# Redesigning a Minibinder for a PRD Domain-Containing Protein

The target is a PRD domain-containing protein from *Anaerostipes hadrus*; the sequence shown may be one domain of it.

Target sequence: MNQITELINTVLQIVRIHFKIDLNEESISYERFLTHLKFFAARVFDHMEYKDTMQEIYKVMVEQNENAFSGVKKIAEYIKKQYNYKLTIDEQLYLLIHIKRILDEQTK

Starting binder, the first template: MPEESEDSRDPREFFERYYRRLLSPLAAFLRRAAEETGDPRDRREILRMIERIEDIIERSHDPAELARMVLEALNFIEDVV

Computed backbone of the complex, before any changes:
């Protein structure tokens, strides 16, 4: 199985299980998240790290979105354990934004 | 008599610098988002937001205007990115 496909599917499964939700694969939010995950996976396997530029914004966003951030932490644990890759702040922020949007759509 | 820098005591200048400092990273973050979107309409909207941010960074010295742009950029990210 393609390593990129395995990573993407596992991250999606972490979101489903951790938040106890079904992902609407027809939604724009899912499409955007999936597109981001493809670029994210490529960076993990090529070991290409983003420069951290968003430290101050990150602190505020995490504080205001602790539930969504708990999912980001689970993903970070998986990626570190499976691929020995530590997420940068900017990568965590991208994940947080996508997960928050998906969660907001689930709770109406 | 010793003279003191007015910059360290001016609350207005402090908040101007604070909010301006947040806007440059937001523009950089949005540039990466524009590179990673597969939707041309989303890309055009992202580029337009970057343009607004860069314009405000260059011309504004009003902390309230800078703060509003920060909030607009964050809301935009939540909606489009």

Every structure and every outcome below is computed by a model; none has been measured in a laboratory.

## Step 1: L26W and V80D

Would L26W and V80D together make the binder better?

Result: Probably not; the pair is predicted to bind worse, so the template stays as it is. In the template, binder L26 on helix 1 rests against target M54 and I57, while V80 near the end of helix 3 uses its backbone to hydrogen-bond target R32. The model can't place the variant reliably, so its new contacts are unknown. One possible reason is that tryptophan is too bulky for leucine's place, but the pair doesn't show which change does the harm.

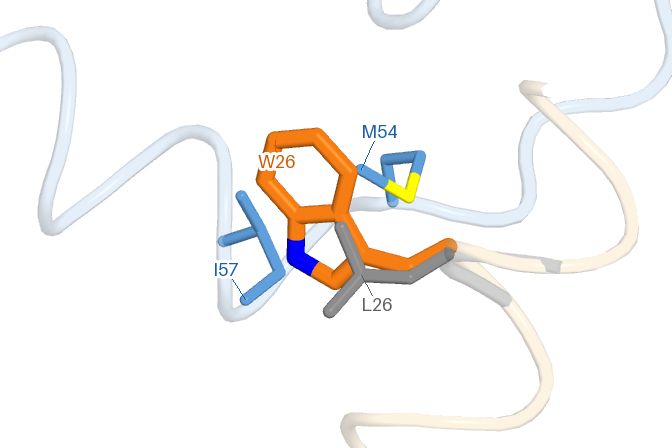
Close-up of L26W, laid onto the earlier design's pose, with the old side chain gray, the new one orange, and target residues M54 and I57 blue. These views use one predicted model apiece and draw its polar contacts as dashes; only those that persist from model to model count as bonds in the text.

## Step 2: F29Y and E78D

Do F29Y and E78D make the binder–target association less stable?

Result: Yes, the association is predicted to become far less stable, and the template is kept. Binder F29, on helix 1, sits among target M54, L93, Y94 and I97, and its backbone hydrogen-bonds Y94. Binder E78, on helix 3, forms a salt bridge with target K100. No trustworthy pose comes back for the variant. Tyrosine brings a polar hydroxyl to a largely greasy site, which may be part of the problem; E78D could matter just as much.

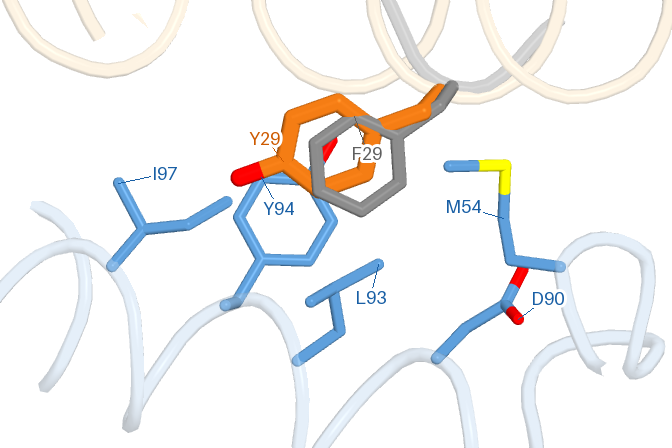
Close-up of F29Y, laid onto the earlier design's pose, with target residues M54, D90, L93, Y94 and I97.

## Step 3: V81W

Should V81W be avoided?

Result: Yes, predicted binding drops sharply, and the template doesn't change. V81 is the binder's last residue, in a loop after helix 3. Its side chain lies against target Y94, and its backbone hydrogen-bonds target R101. With tryptophan, the model no longer settles on a dependable arrangement. This is a single change, so the loss belongs to it; the likely reason is size, since tryptophan is much larger than valine.

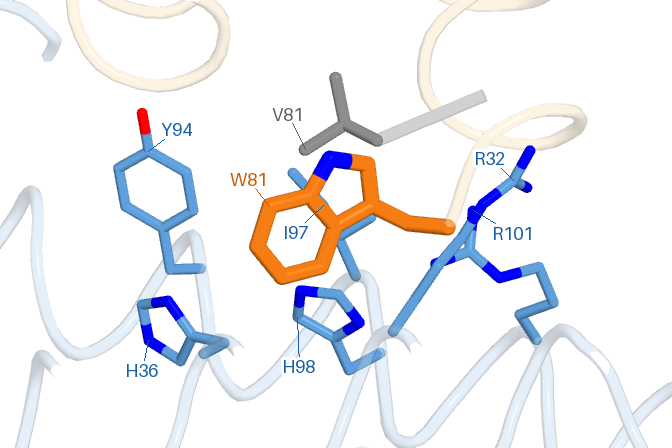
Close-up of V81W, laid onto the earlier design's pose, with target residues R32, H36, Y94, I97, H98 and R101.

## Step 4: L74A and E78D

Real talk: are L74A and E78D bad news for binding?

Result: Yes, predicted binding suffers badly, and the template carries on unchanged. Binder L74, on helix 3, only grazes target I57, whereas E78 holds the salt bridge to target K100 and a backbone hydrogen bond to R101. The variant's pose is too uncertain to read. Aspartate keeps the negative charge but is shorter than glutamate, so it may reach K100 less well. The two changes can't be separated here.

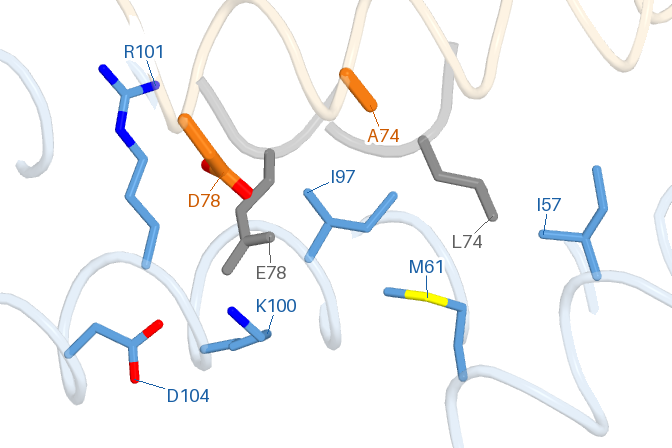
Close-up of E78D and L74A, with target residues I57, M61, I97, K100, R101 and D104.

## Step 5: L26S and F29R

Does the L26S and F29R variant bind the target less well than the template?

Result: Yes, far less well by prediction, so neither change is kept. Both positions face the target from helix 1: L26 touches target M54 and I57, and F29 fills the space between M54, L93, Y94 and I97. The model finds no reliable pose with the new residues. A small polar serine and a charged arginine both replace greasy side chains, which probably suits this patch poorly. The pair alone doesn't say which costs more.

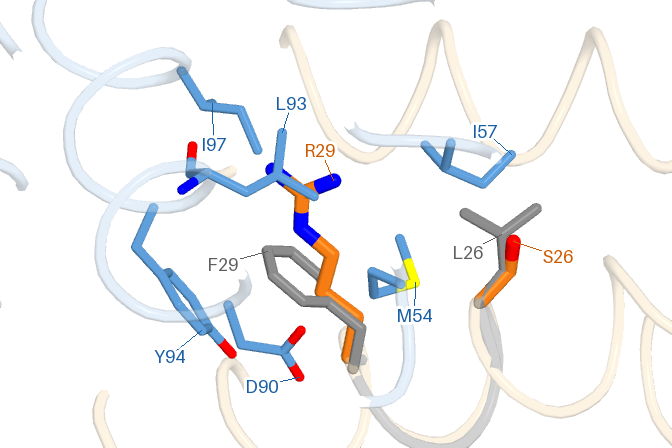
Close-up of F29R and L26S, laid onto the earlier design's pose, with target residues M54, I57, D90, L93, Y94 and I97.

## Step 6: A33F and D79S

Would A33F and D79S make the binder better?

Result: Probably not; the variant is predicted to be worse, and the template stands. Binder A33, on helix 1, lies against target Y94 and hydrogen-bonds it through its backbone. Binder D79, on helix 3, makes a backbone hydrogen bond to target R32. The variant's contacts can't be read with confidence. Phenylalanine may simply be too large where alanine sits close to Y94, though D79S could share the blame.

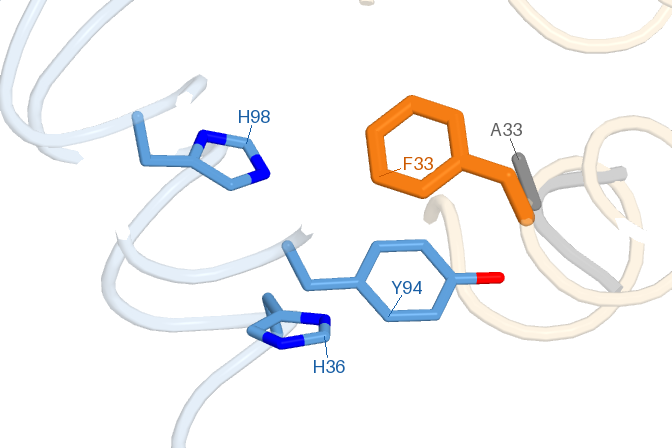
Close-up of A33F, with target residues H36, Y94 and H98.

## Step 7: F29Y and V81K

Do F29Y and V81K make the association less stable?

Result: Yes, much less stable according to the model, so the template is retained. F29 is the helix 1 aromatic among target M54, L93, Y94 and I97; V81 is the terminal residue that touches target Y94 and reaches R101 through its backbone. Again the predicted placement is unreliable. Lysine puts a positive charge near target R101, which may be unfavorable, but F29Y is changed at the same time and neither can be singled out.

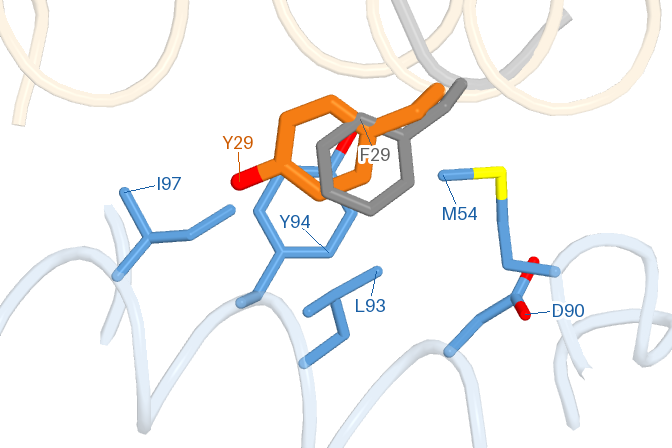
Close-up of F29Y, laid onto the earlier design's pose, with target residues M54, D90, L93, Y94 and I97.

## Step 8: F29R

Should F29R, made alone, be avoided?

Result: Yes, predicted binding falls steeply, and the template keeps F29. Here arginine is tested with nothing else altered, so the large loss can be assigned to this position. The phenylalanine contacts with target M54, L93, Y94 and I97 have no dependable replacement in the model. The likely reason is that a positive charge is a poor swap for an uncharged aromatic ring in mostly greasy surroundings.

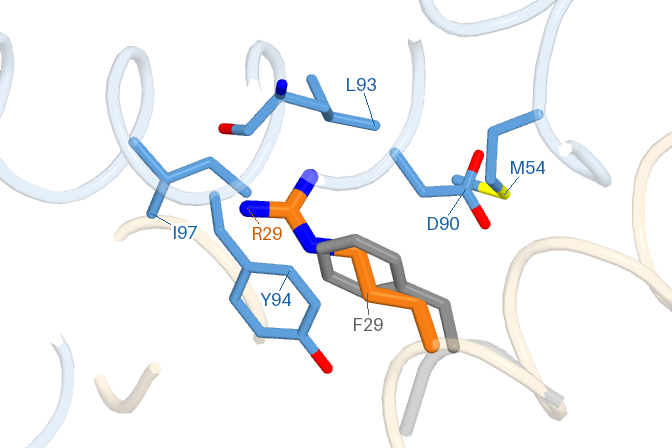
Close-up of F29R, laid onto the earlier design's pose, with target residues M54, D90, L93, Y94 and I97.

## Step 9: E78F

Real talk: is E78F bad news for binding?

Result: No, good news: predicted binding rises by a large margin, and E78F joins the template. Binder E78 had a salt bridge with target K100, but it also sat near the like-charged target D104. F78 gives up the salt bridge, still touches K100, and adds contacts with target M61 and I97. Its backbone hydrogen bond to R101 remains, while the one from binder A33 to Y94 is lost. The gain probably comes from greasy contact outweighing the lost charge pair.

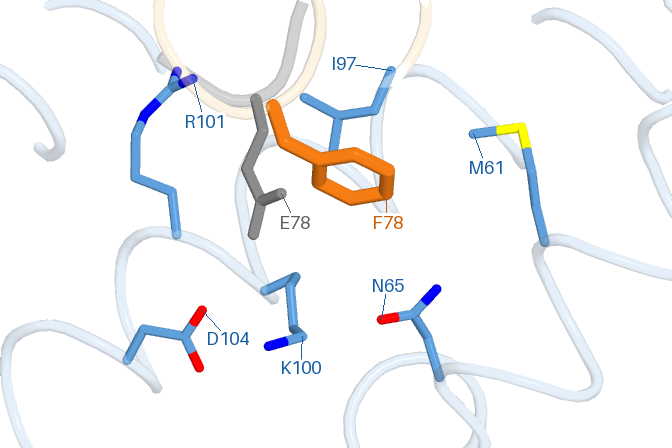
Close-up of E78F, with target residues M61, N65, I97, K100, R101 and D104.

## Step 10: D42Q

Does the D42Q variant bind the target less well than the template?

Result: Yes, far less well by prediction, so D42 stays. Binder D42, on helix 2, forms a salt bridge with target R32. Q42 still touches that arginine, but the salt bridge is gone. Glutamine is polar yet uncharged, so the lost charge pairing is the likely reason.

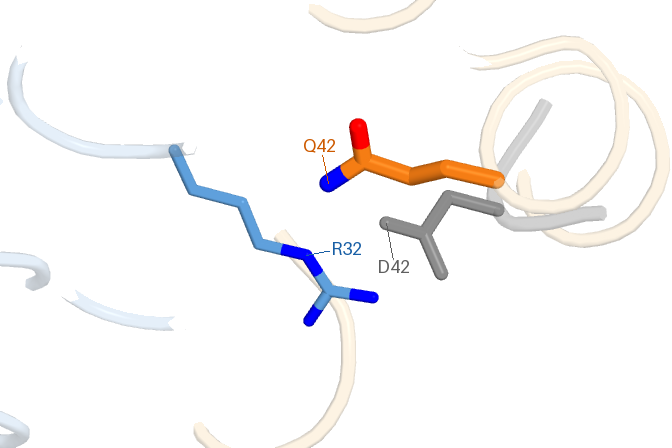
Close-up of D42Q, with target residue R32.

## Step 11: P25G and D79E

Would P25G and D79E make the binder better?

Result: Probably, yes; the pair is predicted to be better, and both changes enter the template. On helix 1, P25 rested against target T53; G25 instead hydrogen-bonds T53 through its backbone. On helix 3, E79 keeps the backbone hydrogen bond to target R32 that D79 had. Nearby, binder A28 now touches T53 and L74 touches I57, while L26 loses I57. Glycine's small size may allow the closer approach at T53, but the credit can't be divided between the two changes.

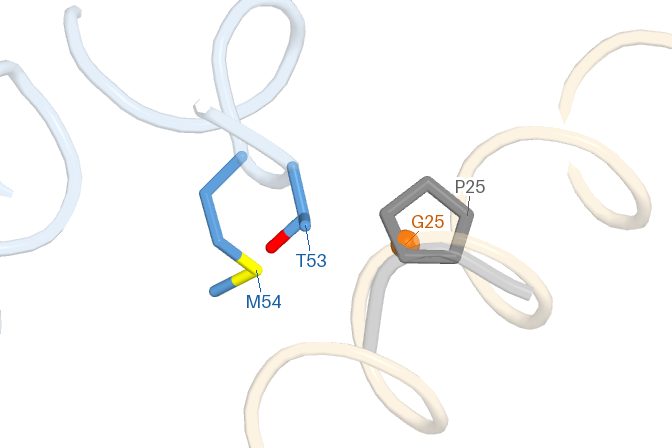
Close-up of P25G, with target residues T53 and M54.

## Step 12: F29L and V80A

Do F29L and V80A make the association less stable?

Result: Yes, the model expects a far less stable association, and the template is left alone. F29 now touches target D90 as well as M54, L93, Y94 and I97, and V80 still hydrogen-bonds target R32 through its backbone. The variant has no pose worth interpreting. Leucine is greasy but lacks an aromatic ring, which may matter beside Y94; V80A may also contribute.

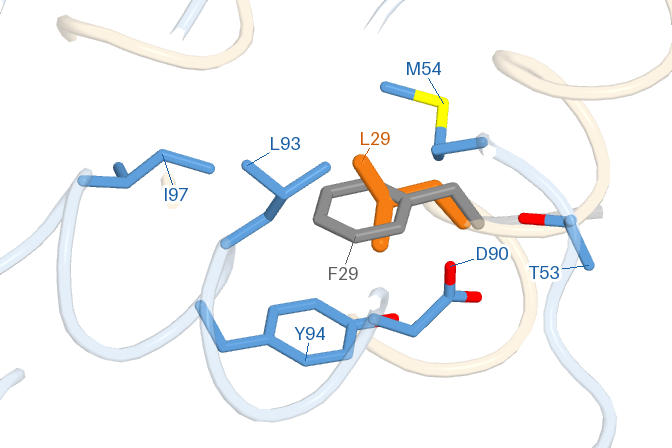
Close-up of F29L, laid onto the earlier design's pose, with target residues T53, M54, D90, L93, Y94 and I97.

## Step 13: L22I and I77M

Should L22I and I77M be avoided?

Result: No, the pair is predicted to boost binding, and both changes are carried forward. On helix 1, I22 touches target E56 just as L22 did. On helix 3, I77 met only target I97, while M77 reaches M54, M61 and I97. Methionine's longer greasy side chain is a plausible source of the gain, although the two changes were not tested apart.

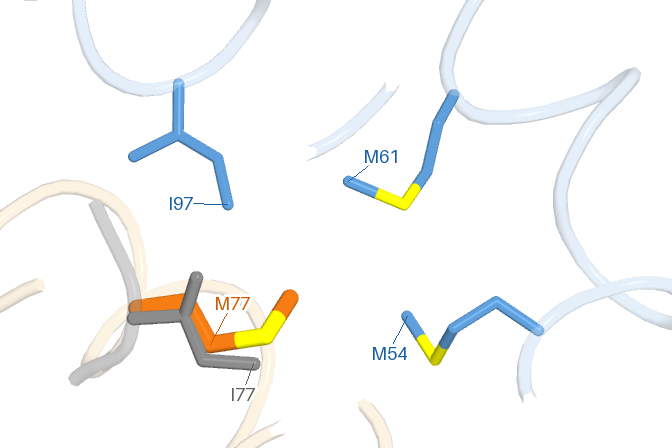
Close-up of I77M, with target residues M54, M61 and I97.

## Step 14: L26M

Real talk: is L26M bad news for binding?

Result: No, it's neutral news: predicted binding is about the same, and the template keeps L26. Both leucine and methionine at this helix 1 position touch target M54. Elsewhere, binder M77 loses its contact with target M61. The two side chains are both greasy and similar in size, which fits the small effect.

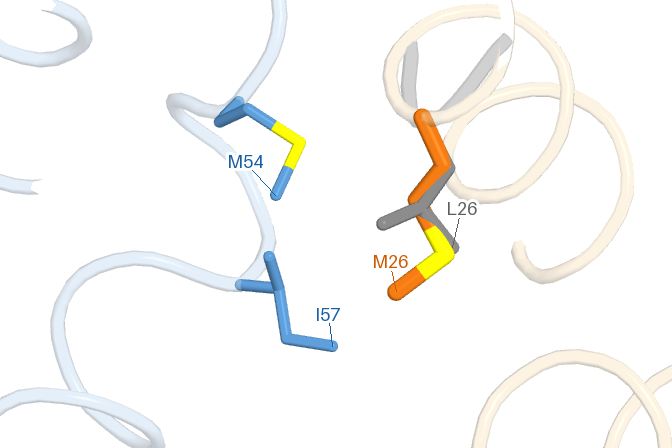
Close-up of L26M, with target residues M54 and I57.

## Step 15: D42E and E79D

Does the D42E and E79D variant bind less well than the template?

Result: Yes, less well by prediction, so D42 and E79 remain. The listed contacts don't explain why. E42 keeps the salt bridge with target R32, D79 keeps its backbone hydrogen bond to the same residue, and binder A33 even regains its contacts with target Y94. Nor can the loss be pinned on one change.

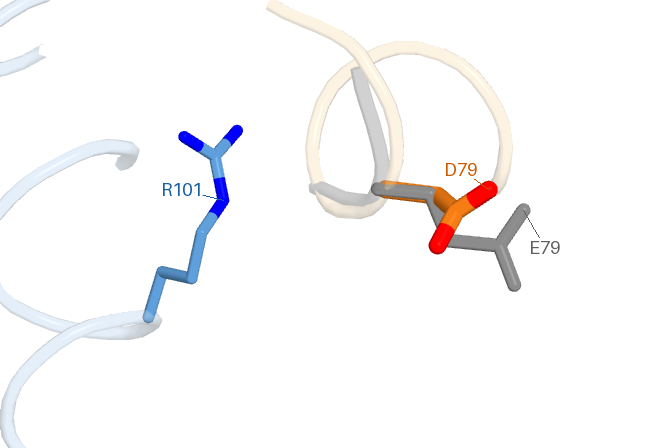
Close-up of E79D, with target residue R101.

## Step 16: L74D

Would L74D make the binder better?

Result: Probably not; it looks far worse in the prediction, and L74 is kept. In the current template, this helix 3 leucine touches target I57 and M61. The aspartate variant has no dependable pose. As the only change, it carries the loss, most likely because a negative charge is out of place against two greasy residues.

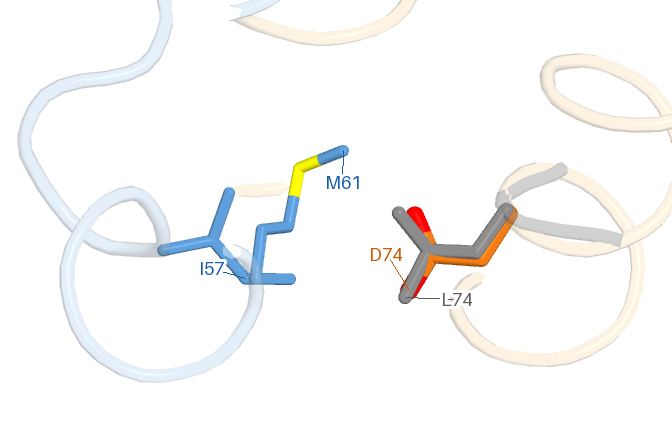
Close-up of L74D, laid onto the earlier design's pose, with target residues I57 and M61.

## The best design

The best design is the template from step 13, with L22I, P25G, I77M, E78F and D79E. It is predicted to bind far better than the starting binder.

Best binder sequence: MPEESEDSRDPREFFERYYRRILSGLAAFLRRAAEETGDPRDRREILRMIERIEDIIERSHDPAELARMVLEALNFMFEVV

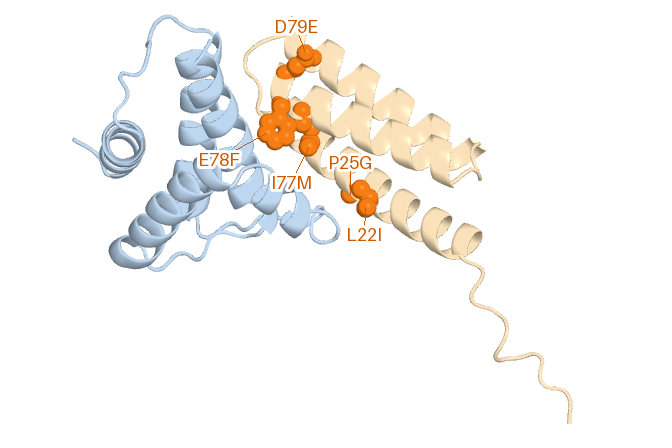
The whole complex, with the target pale blue, the binder pale orange, and side chains that differ from the start shown as orange spheres.

## What this target wants from a binder

The predictions favor a greasy face on the binder, framed by well-placed charges.

Position 29 wants phenylalanine, set among target M54, L93, Y94 and I97. Arginine alone is heavily penalized there; tyrosine and leucine also fared badly, but only alongside other changes. Position 26 accepts leucine or methionine against M54.

On helix 3, greasy side chains suit positions 74, 77 and 78, which meet target I57, M54, M61 and I97. Phenylalanine at 78 has the clearest support, having been tested alone. Methionine at 77 is promising but arrived with L22I. Avoid a charge at 74.

Position 42 wants a negative charge facing target R32. Aspartate is the safest choice: neutral glutamine loses heavily, and glutamate has been tried only with E79D, where the pair did worse. Binder R21, R32 and E36 also pair with target E56, D90 and R43, but they were never varied, so their importance is untested.

At position 25, glycine looks useful beside T53, with the doubt that D79E came with it. At position 81, keep valine and avoid tryptophan. The wider lesson is to match the local surroundings: here, trading a salt bridge for greasy contact is predicted to help at 78, while losing one at 42 is predicted to hurt.